# A nanobody against Cmr5

The target was Cmr5, a bacterial protein of the type III-B CRISPR system, and the binder was a 116-residue nanobody.

Target sequence: MTNLDFLSMKTGQAMVEGKGPVKDKENVATKGLGVLLENGPYGLMLYLQTAKSDIAKHYLKELVGLCGEKHVAIYLGKPAPSGQNLKEIAAWLRELAQELERYLFVKGLWEQSLTYARYHAKALDDGGASGASKAQEEGE

Starting nanobody sequence: QVQLQESGGGLVQAGGSLRLSCAASGNLSSLGPMGWYRQAPGKEREFVAGIRGRSTSYADSVKGRFTISRDNAKNTVYLQMNSLKPEDTAVYYCAAVNRETFEPYWGQGTQVTVSS

The site combined a largely hydrophobic patch (target Leu4, Ile74, Tyr75 and Phe105) with a charged edge (Glu99, Glu101 and Arg102). Target Lys70, His71, Lys78 and Pro79 completed it, and the nanobody used both its CDR loops and its framework to cover it. Numbering is sequential along each chain and follows no antibody scheme. All structures and binding effects here were computed, not measured.

## The CDR loops around target Ile74 and Tyr75

Round 1 tested M34N/R52H/S57Y. Binder Met34 grazed target Ile74, and binder Ser57 lay against Lys78. Binder Arg52 hydrogen-bonded to the target's Tyr75 backbone, formed salt bridges with Glu99 and Glu101, and packed on the like-charged Arg102. The variant's predicted affinity fell sharply, and no reliable pose emerged. A shorter, mostly neutral histidine probably could not replace those salt bridges, though the three substitutions were not separated.

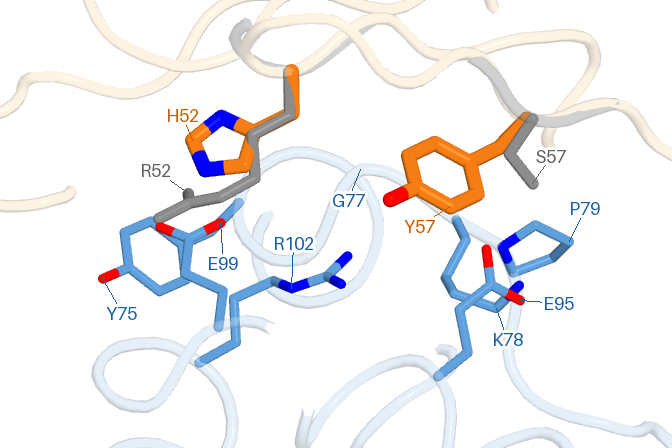
R52H and S57Y overlaid on the earlier pose near target Tyr75, Lys78, Glu99 and Arg102, with old side chains gray, new ones orange and target residues blue. Throughout, dashed lines are the polar contacts of just the one model drawn; the text goes by what most predictions agree on, which may be fewer bonds.

Round 2 made F102Q in CDR3, where binder Phe102 packed against target Leu4, Tyr75 and Phe105. With this substitution, the complex was predicted to be much less stable. The binder could not be placed with confidence, plausibly because a polar amide suited that greasy cluster poorly.

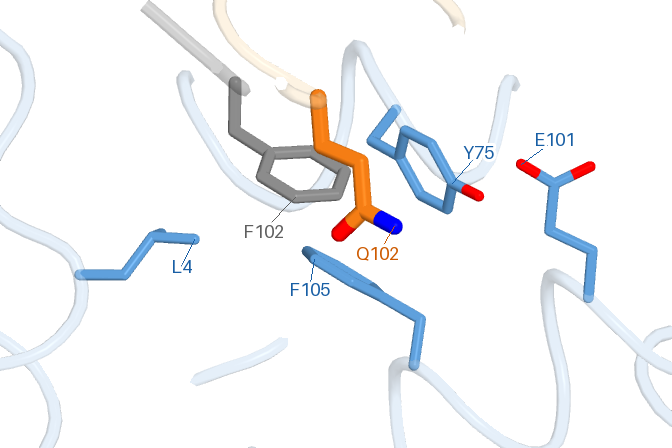
F102Q beside target Leu4, Tyr75 and Phe105.

Round 3 combined P33K/R52H/S57Y, repeating two substitutions and replacing binder Pro33, which rested on target Tyr75. Of the starting design and this variant, the better predicted binder was the starting design, by far. The variant's pose was uncertain, and the histidine and tyrosine it shared with round 1 remained suspects alongside the lysine.

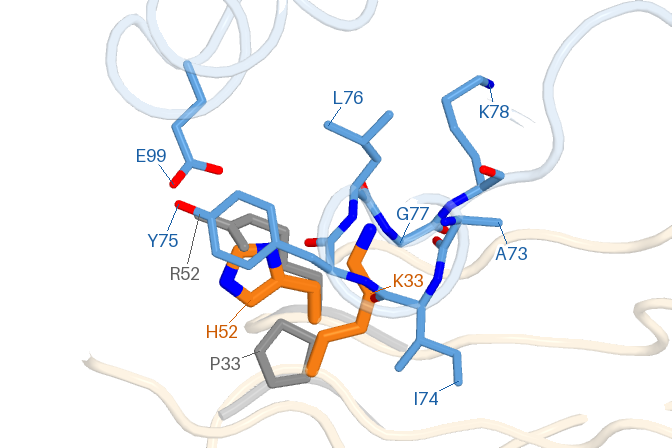
R52H and P33K overlaid on the earlier pose near target Ile74, Tyr75 and Glu99.

Round 4 tried P33Y/S57T/V97I. Besides Pro33 and Ser57, this replaced binder Val97, which touched target Ile74 and Tyr75. The set seemed to diminish predicted affinity greatly and gave no dependable pose. All three side chains grew, so crowding was a possible cause.

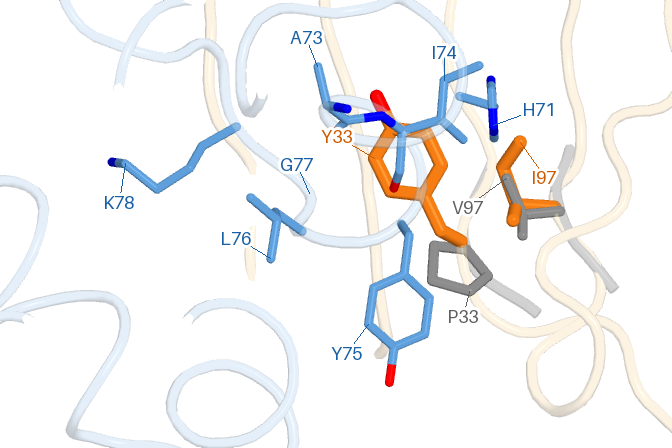
P33Y and V97I overlaid on the earlier pose near target His71, Ile74 and Tyr75.

Round 5 isolated P33Y at the contact with target Tyr75. Predicted affinity decreased steeply, again without a settled pose. This substitution alone could therefore account for round 4. The compact proline may have fitted where a large ring could not, or may have held CDR1 in shape.

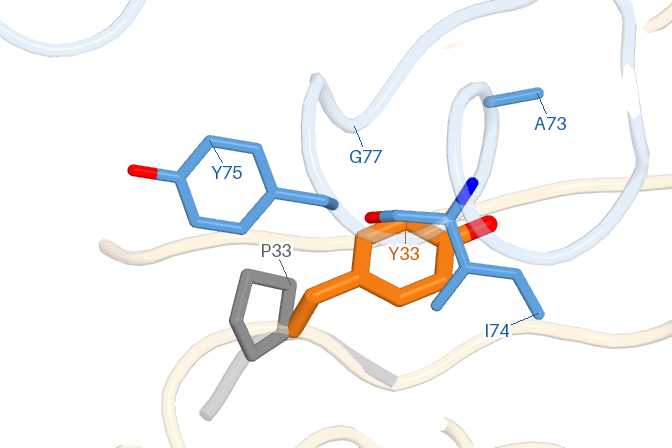
P33Y overlaid on the earlier pose near target Ile74 and Tyr75.

Round 6 introduced A95Q, where binder Ala95 packed on target Ile74. The modelled complex became far less stable and had no well-defined arrangement. Glutamine was probably too long and polar for a spot filled by a methyl group.

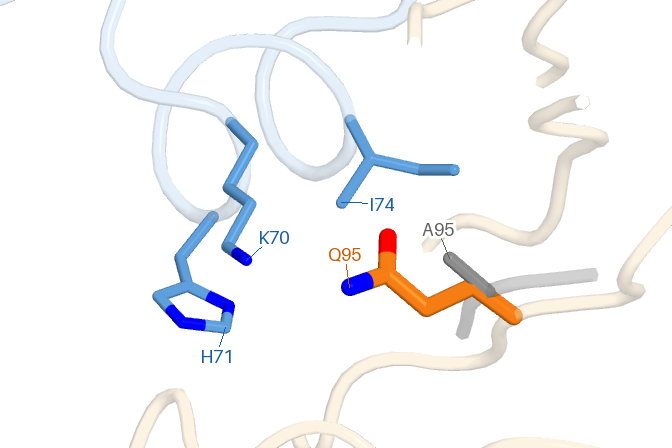
A95Q beside target Lys70, His71 and Ile74.

Round 7 tested P33Y/R52W/F102I, replacing three binder residues that all contacted target Tyr75. The predictions strongly preferred the starting design and could not position the variant reliably. Because P33Y was damaging by itself, little could be learned about the other two substitutions.

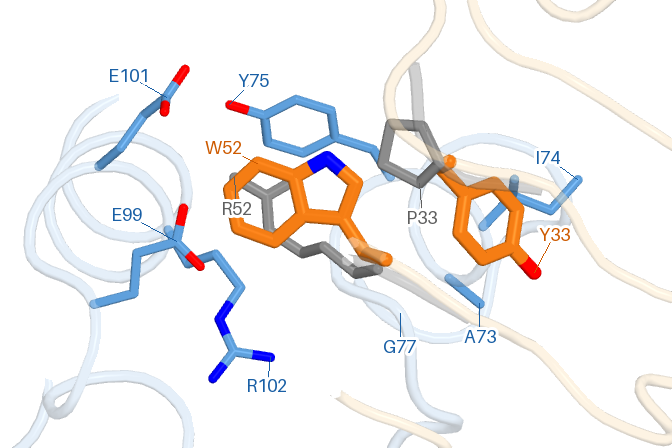
R52W and P33Y overlaid on the earlier pose near target Tyr75, Glu99 and Glu101.

Round 8 made P33L/R52W/S57N, at binder positions facing target Tyr75, the glutamate pair and Lys78, respectively. These appeared to weaken predicted binding severely, leaving the pose unresolved. Losing both the proline and the positive charge was a likely, but unseparated, cause.

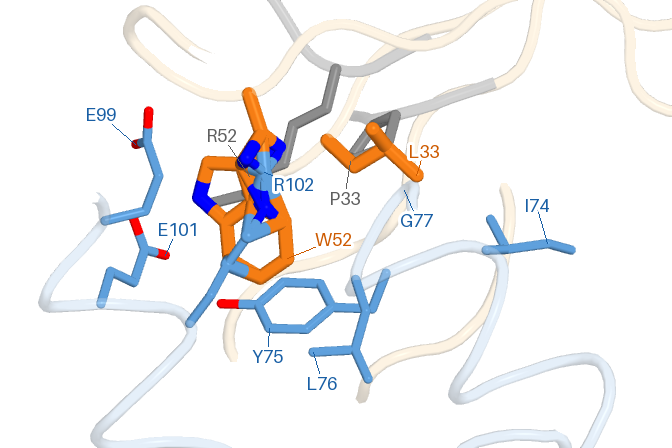
R52W and P33L beside target Tyr75, Glu99, Glu101 and Arg102.

## CDR1 and the hydrophobic patch

Round 9 tested L31S in CDR1, where binder Leu31 had no steady target contact. Predicted affinity increased, and the variant became the best design so far. Ser31 made no steady contact either, but binder Arg99 gained a salt bridge with target Glu99. The effect was presumably indirect, perhaps through the way the loops settled.

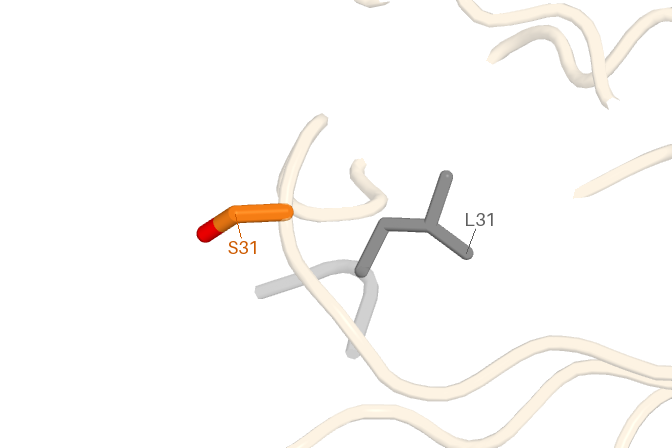
L31S, with the old binder overlaid on the new pose and no target residue near enough to draw.

Round 10 added F102L, at the binder's contact with target Leu4, Tyr75 and Phe105. The complex was predicted to be much less stable than with L31S alone. Leucine still touched all three residues, so the contacts did not explain the loss.

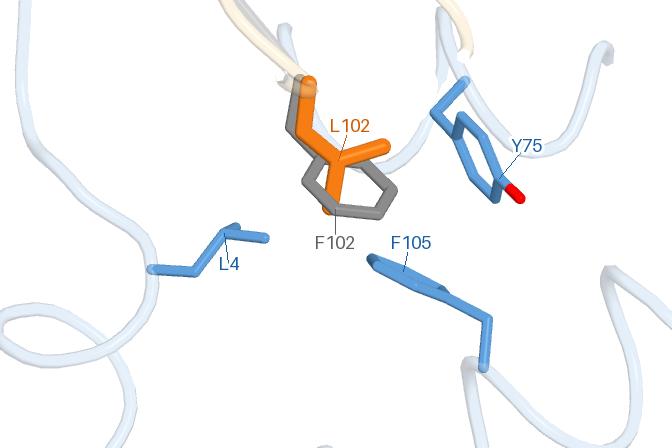
F102L beside target Leu4, Tyr75 and Phe105.

Round 11 tried M34A, with binder Met34 now lacking any steady target contact. Neither the variant nor the best design so far was clearly the better predicted binder, and the substitution was not kept. Ala34 only brushed target Ile74, suggesting a minor role.

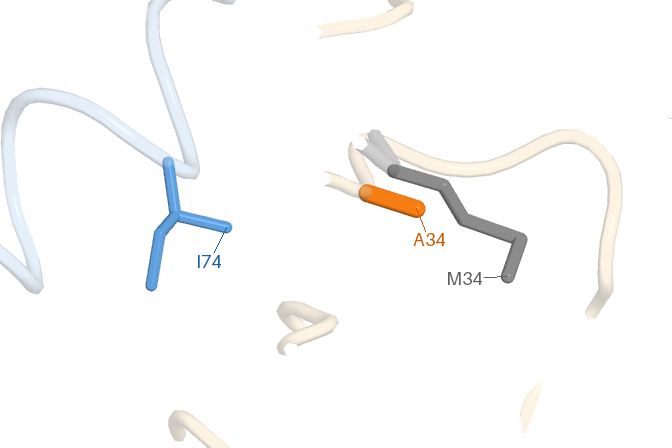
M34A beside target Ile74.

## The charged edge and its neighbors

Round 12 combined R52I/A95I/E103F. Binder Arg52 bridged the target glutamates, Ala95 touched target Ile74, and binder Glu103 had no steady partner. The combination seemed to cut predicted affinity drastically, and no trustworthy pose was found. Lost salt bridges or extra bulk against Ile74 could each have contributed.

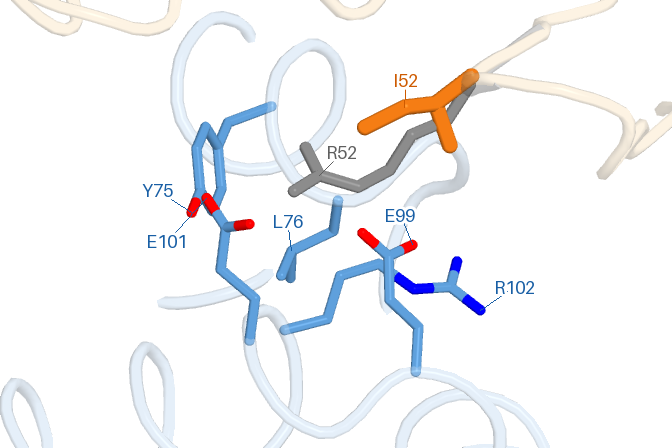
R52I overlaid on the earlier pose near target Tyr75, Glu99 and Glu101.

Round 13 made P33K/G50D/R99N. Binder Pro33 sat on target Tyr75, Gly50 skimmed target Gly77, and binder Arg99 paired with target Glu99 and Glu101. Predicted affinity dropped heavily, with the binder's placement uncertain. Removing a positive charge and adding a negative one probably suited the acidic edge badly, though the proline was also lost.

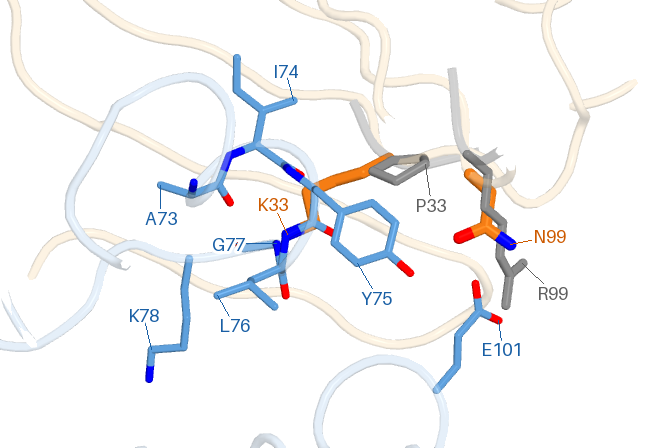
P33K and R99N overlaid on the earlier pose near target Tyr75, Gly77 and Glu101.

Round 14 tested R52K, exchanging the arginine that held the target's Tyr75 backbone and both glutamates for another cation. The modelled complex was far less stable. Lys52 kept only the packing on Tyr75, and binder Arg99 also lost its bridge to target Glu99. Charge alone was apparently insufficient without arginine's reach and multiple hydrogen-bond donors.

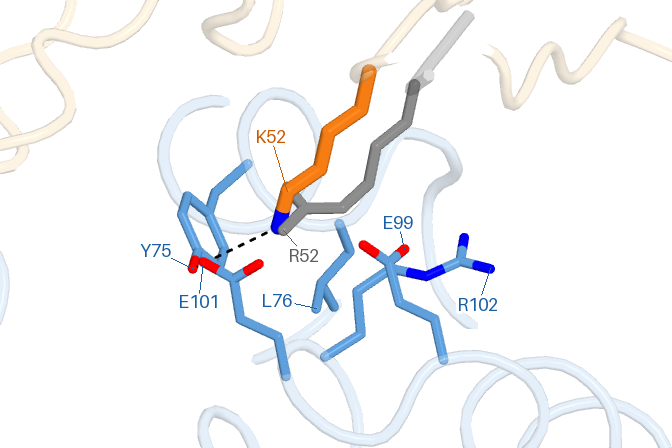
R52K beside target Tyr75, Glu99, Glu101 and Arg102.

## CDR3 and CDR2 across the site

Round 15 combined M34A/F102L/P104L. Binder Met34 had no steady contact, Phe102 sat in the hydrophobic cluster, and Pro104 packed on target His71. The variant was the better predicted binder and became the best design so far, carrying these three substitutions plus L31S.

Ala34 grazed target Ile74, both leucines kept their predecessors' partners, and the Leu102 backbone gained a hydrogen bond to target His71. Separately, F102L had been very harmful and M34A neutral. Removing the proline may have let CDR3 reseat itself, but P104L was never tested alone, so the gain belonged to the combination.

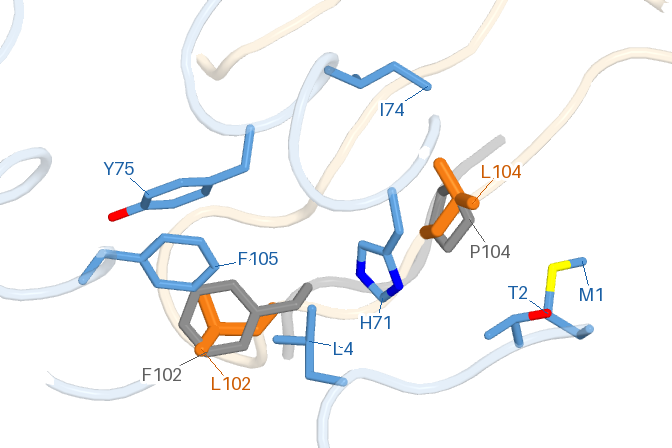
F102L and P104L beside target Leu4, His71, Tyr75 and Phe105.

Round 16 introduced R52Q, where binder Arg52 now also packed on target Leu76. The substitution seemed to diminish predicted affinity. Gln52 kept the hydrogen bond to the target's Tyr75 backbone and the packing on Leu76 and Arg102. Binder Ser55 gained a hydrogen bond to target Arg102, and binder Leu104 reached Ile74. However, both salt bridges from position 52 vanished, as did that between binder Arg99 and target Glu99. The retained backbone bond may explain why the loss was milder than with lysine, although the backgrounds differed.

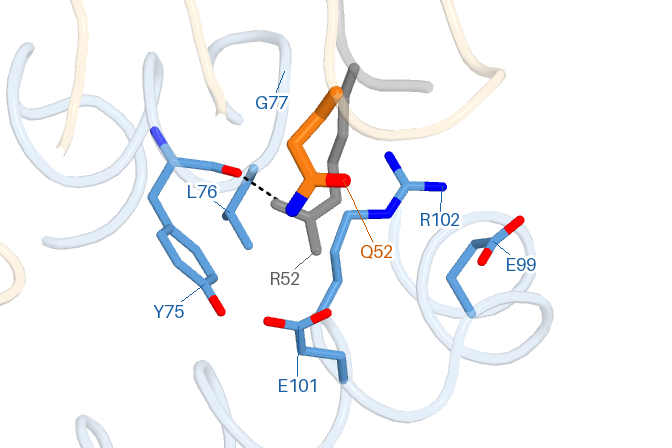
R52Q beside target Tyr75, Leu76, Glu99 and Glu101.

Round 17 tried I51P in CDR2, where binder Ile51 only lightly touched target Gly77. Predicted affinity decreased greatly. The pose shifted, with Pro51 grazing target Arg102 and binder Pro33, Val97 and Arg99 finding new partners. Binder Arg52 lost its hold on target Tyr75, and binder Tyr37 left Lys70. Proline probably distorted the backbone that positioned Arg52.

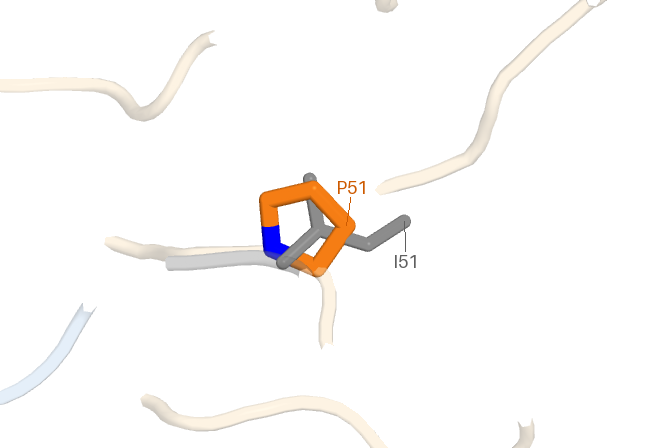
I51P, with the old binder overlaid on the new pose and no target residue near enough to draw.

Round 18 made G32A/S57A/N98D. Binder Gly32 and Asn98 had no steady contacts, while Ser57 lay against target Lys78. The complex was predicted to be more stable, and all three were kept. Ala57 still packed on Lys78, and the other two remained without steady partners. The contacts did not explain the gain, and no single substitution could be credited.

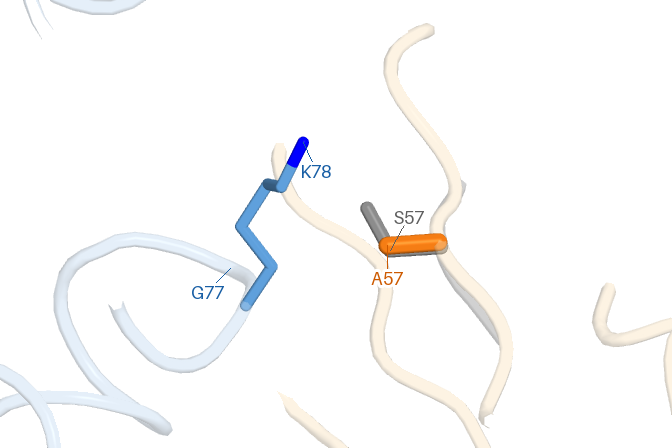
S57A beside target Gly77 and Lys78.

## The complex as a whole

The best design overall carried L31S/G32A/M34A/S57A/N98D/F102L/P104L. It was predicted to bind far better than the starting nanobody, with a confidently modelled interface.

Final nanobody sequence: QVQLQESGGGLVQAGGSLRLSCAASGNLSSSAPAGWYRQAPGKEREFVAGIRGRSTAYADSVKGRFTISRDNAKNTVYLQMNSLKPEDTAVYYCAAVDRETLELYWGQGTQVTVSS

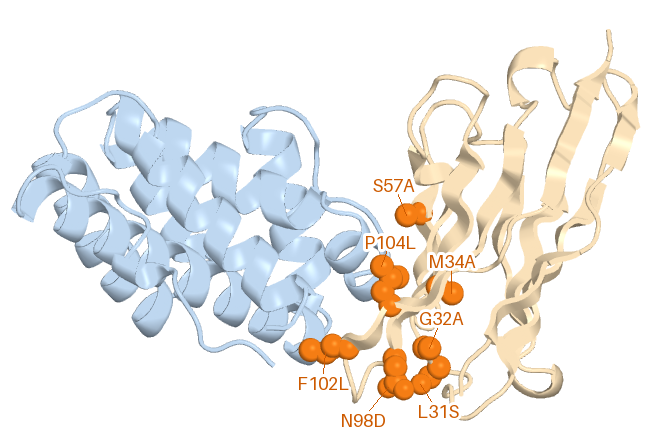
The final complex, with the target pale blue, the binder pale orange and side chains that differ from the start as orange spheres.

## What Cmr5 wants from a binder

At the charged edge, the predictions favored arginine at binder position 52, reaching target Glu99, Glu101 and the Tyr75 backbone, with binder Arg99 sharing the glutamates. Neither lysine nor glutamine matched Arg52.

Against target Ile74 and Tyr75, they favored compact nonpolar residues: binder Pro33, Ala95 and Val97. Position 102 suited a hydrophobic side chain facing target Leu4, Tyr75 and Phe105, although leucine was favored there only together with Ala34 and Leu104, the latter on target His71. Around this core, binder Tyr37, Arg45 and Trp106 packed on target Lys70, while Phe47 and a small residue at 57 covered Lys78.

The predictions argued against tyrosine at binder position 33, glutamine at 95 or 102, proline at 51 and any replacement tried for Arg52. They also rewarded some changes away from the contacts, such as serine at 31.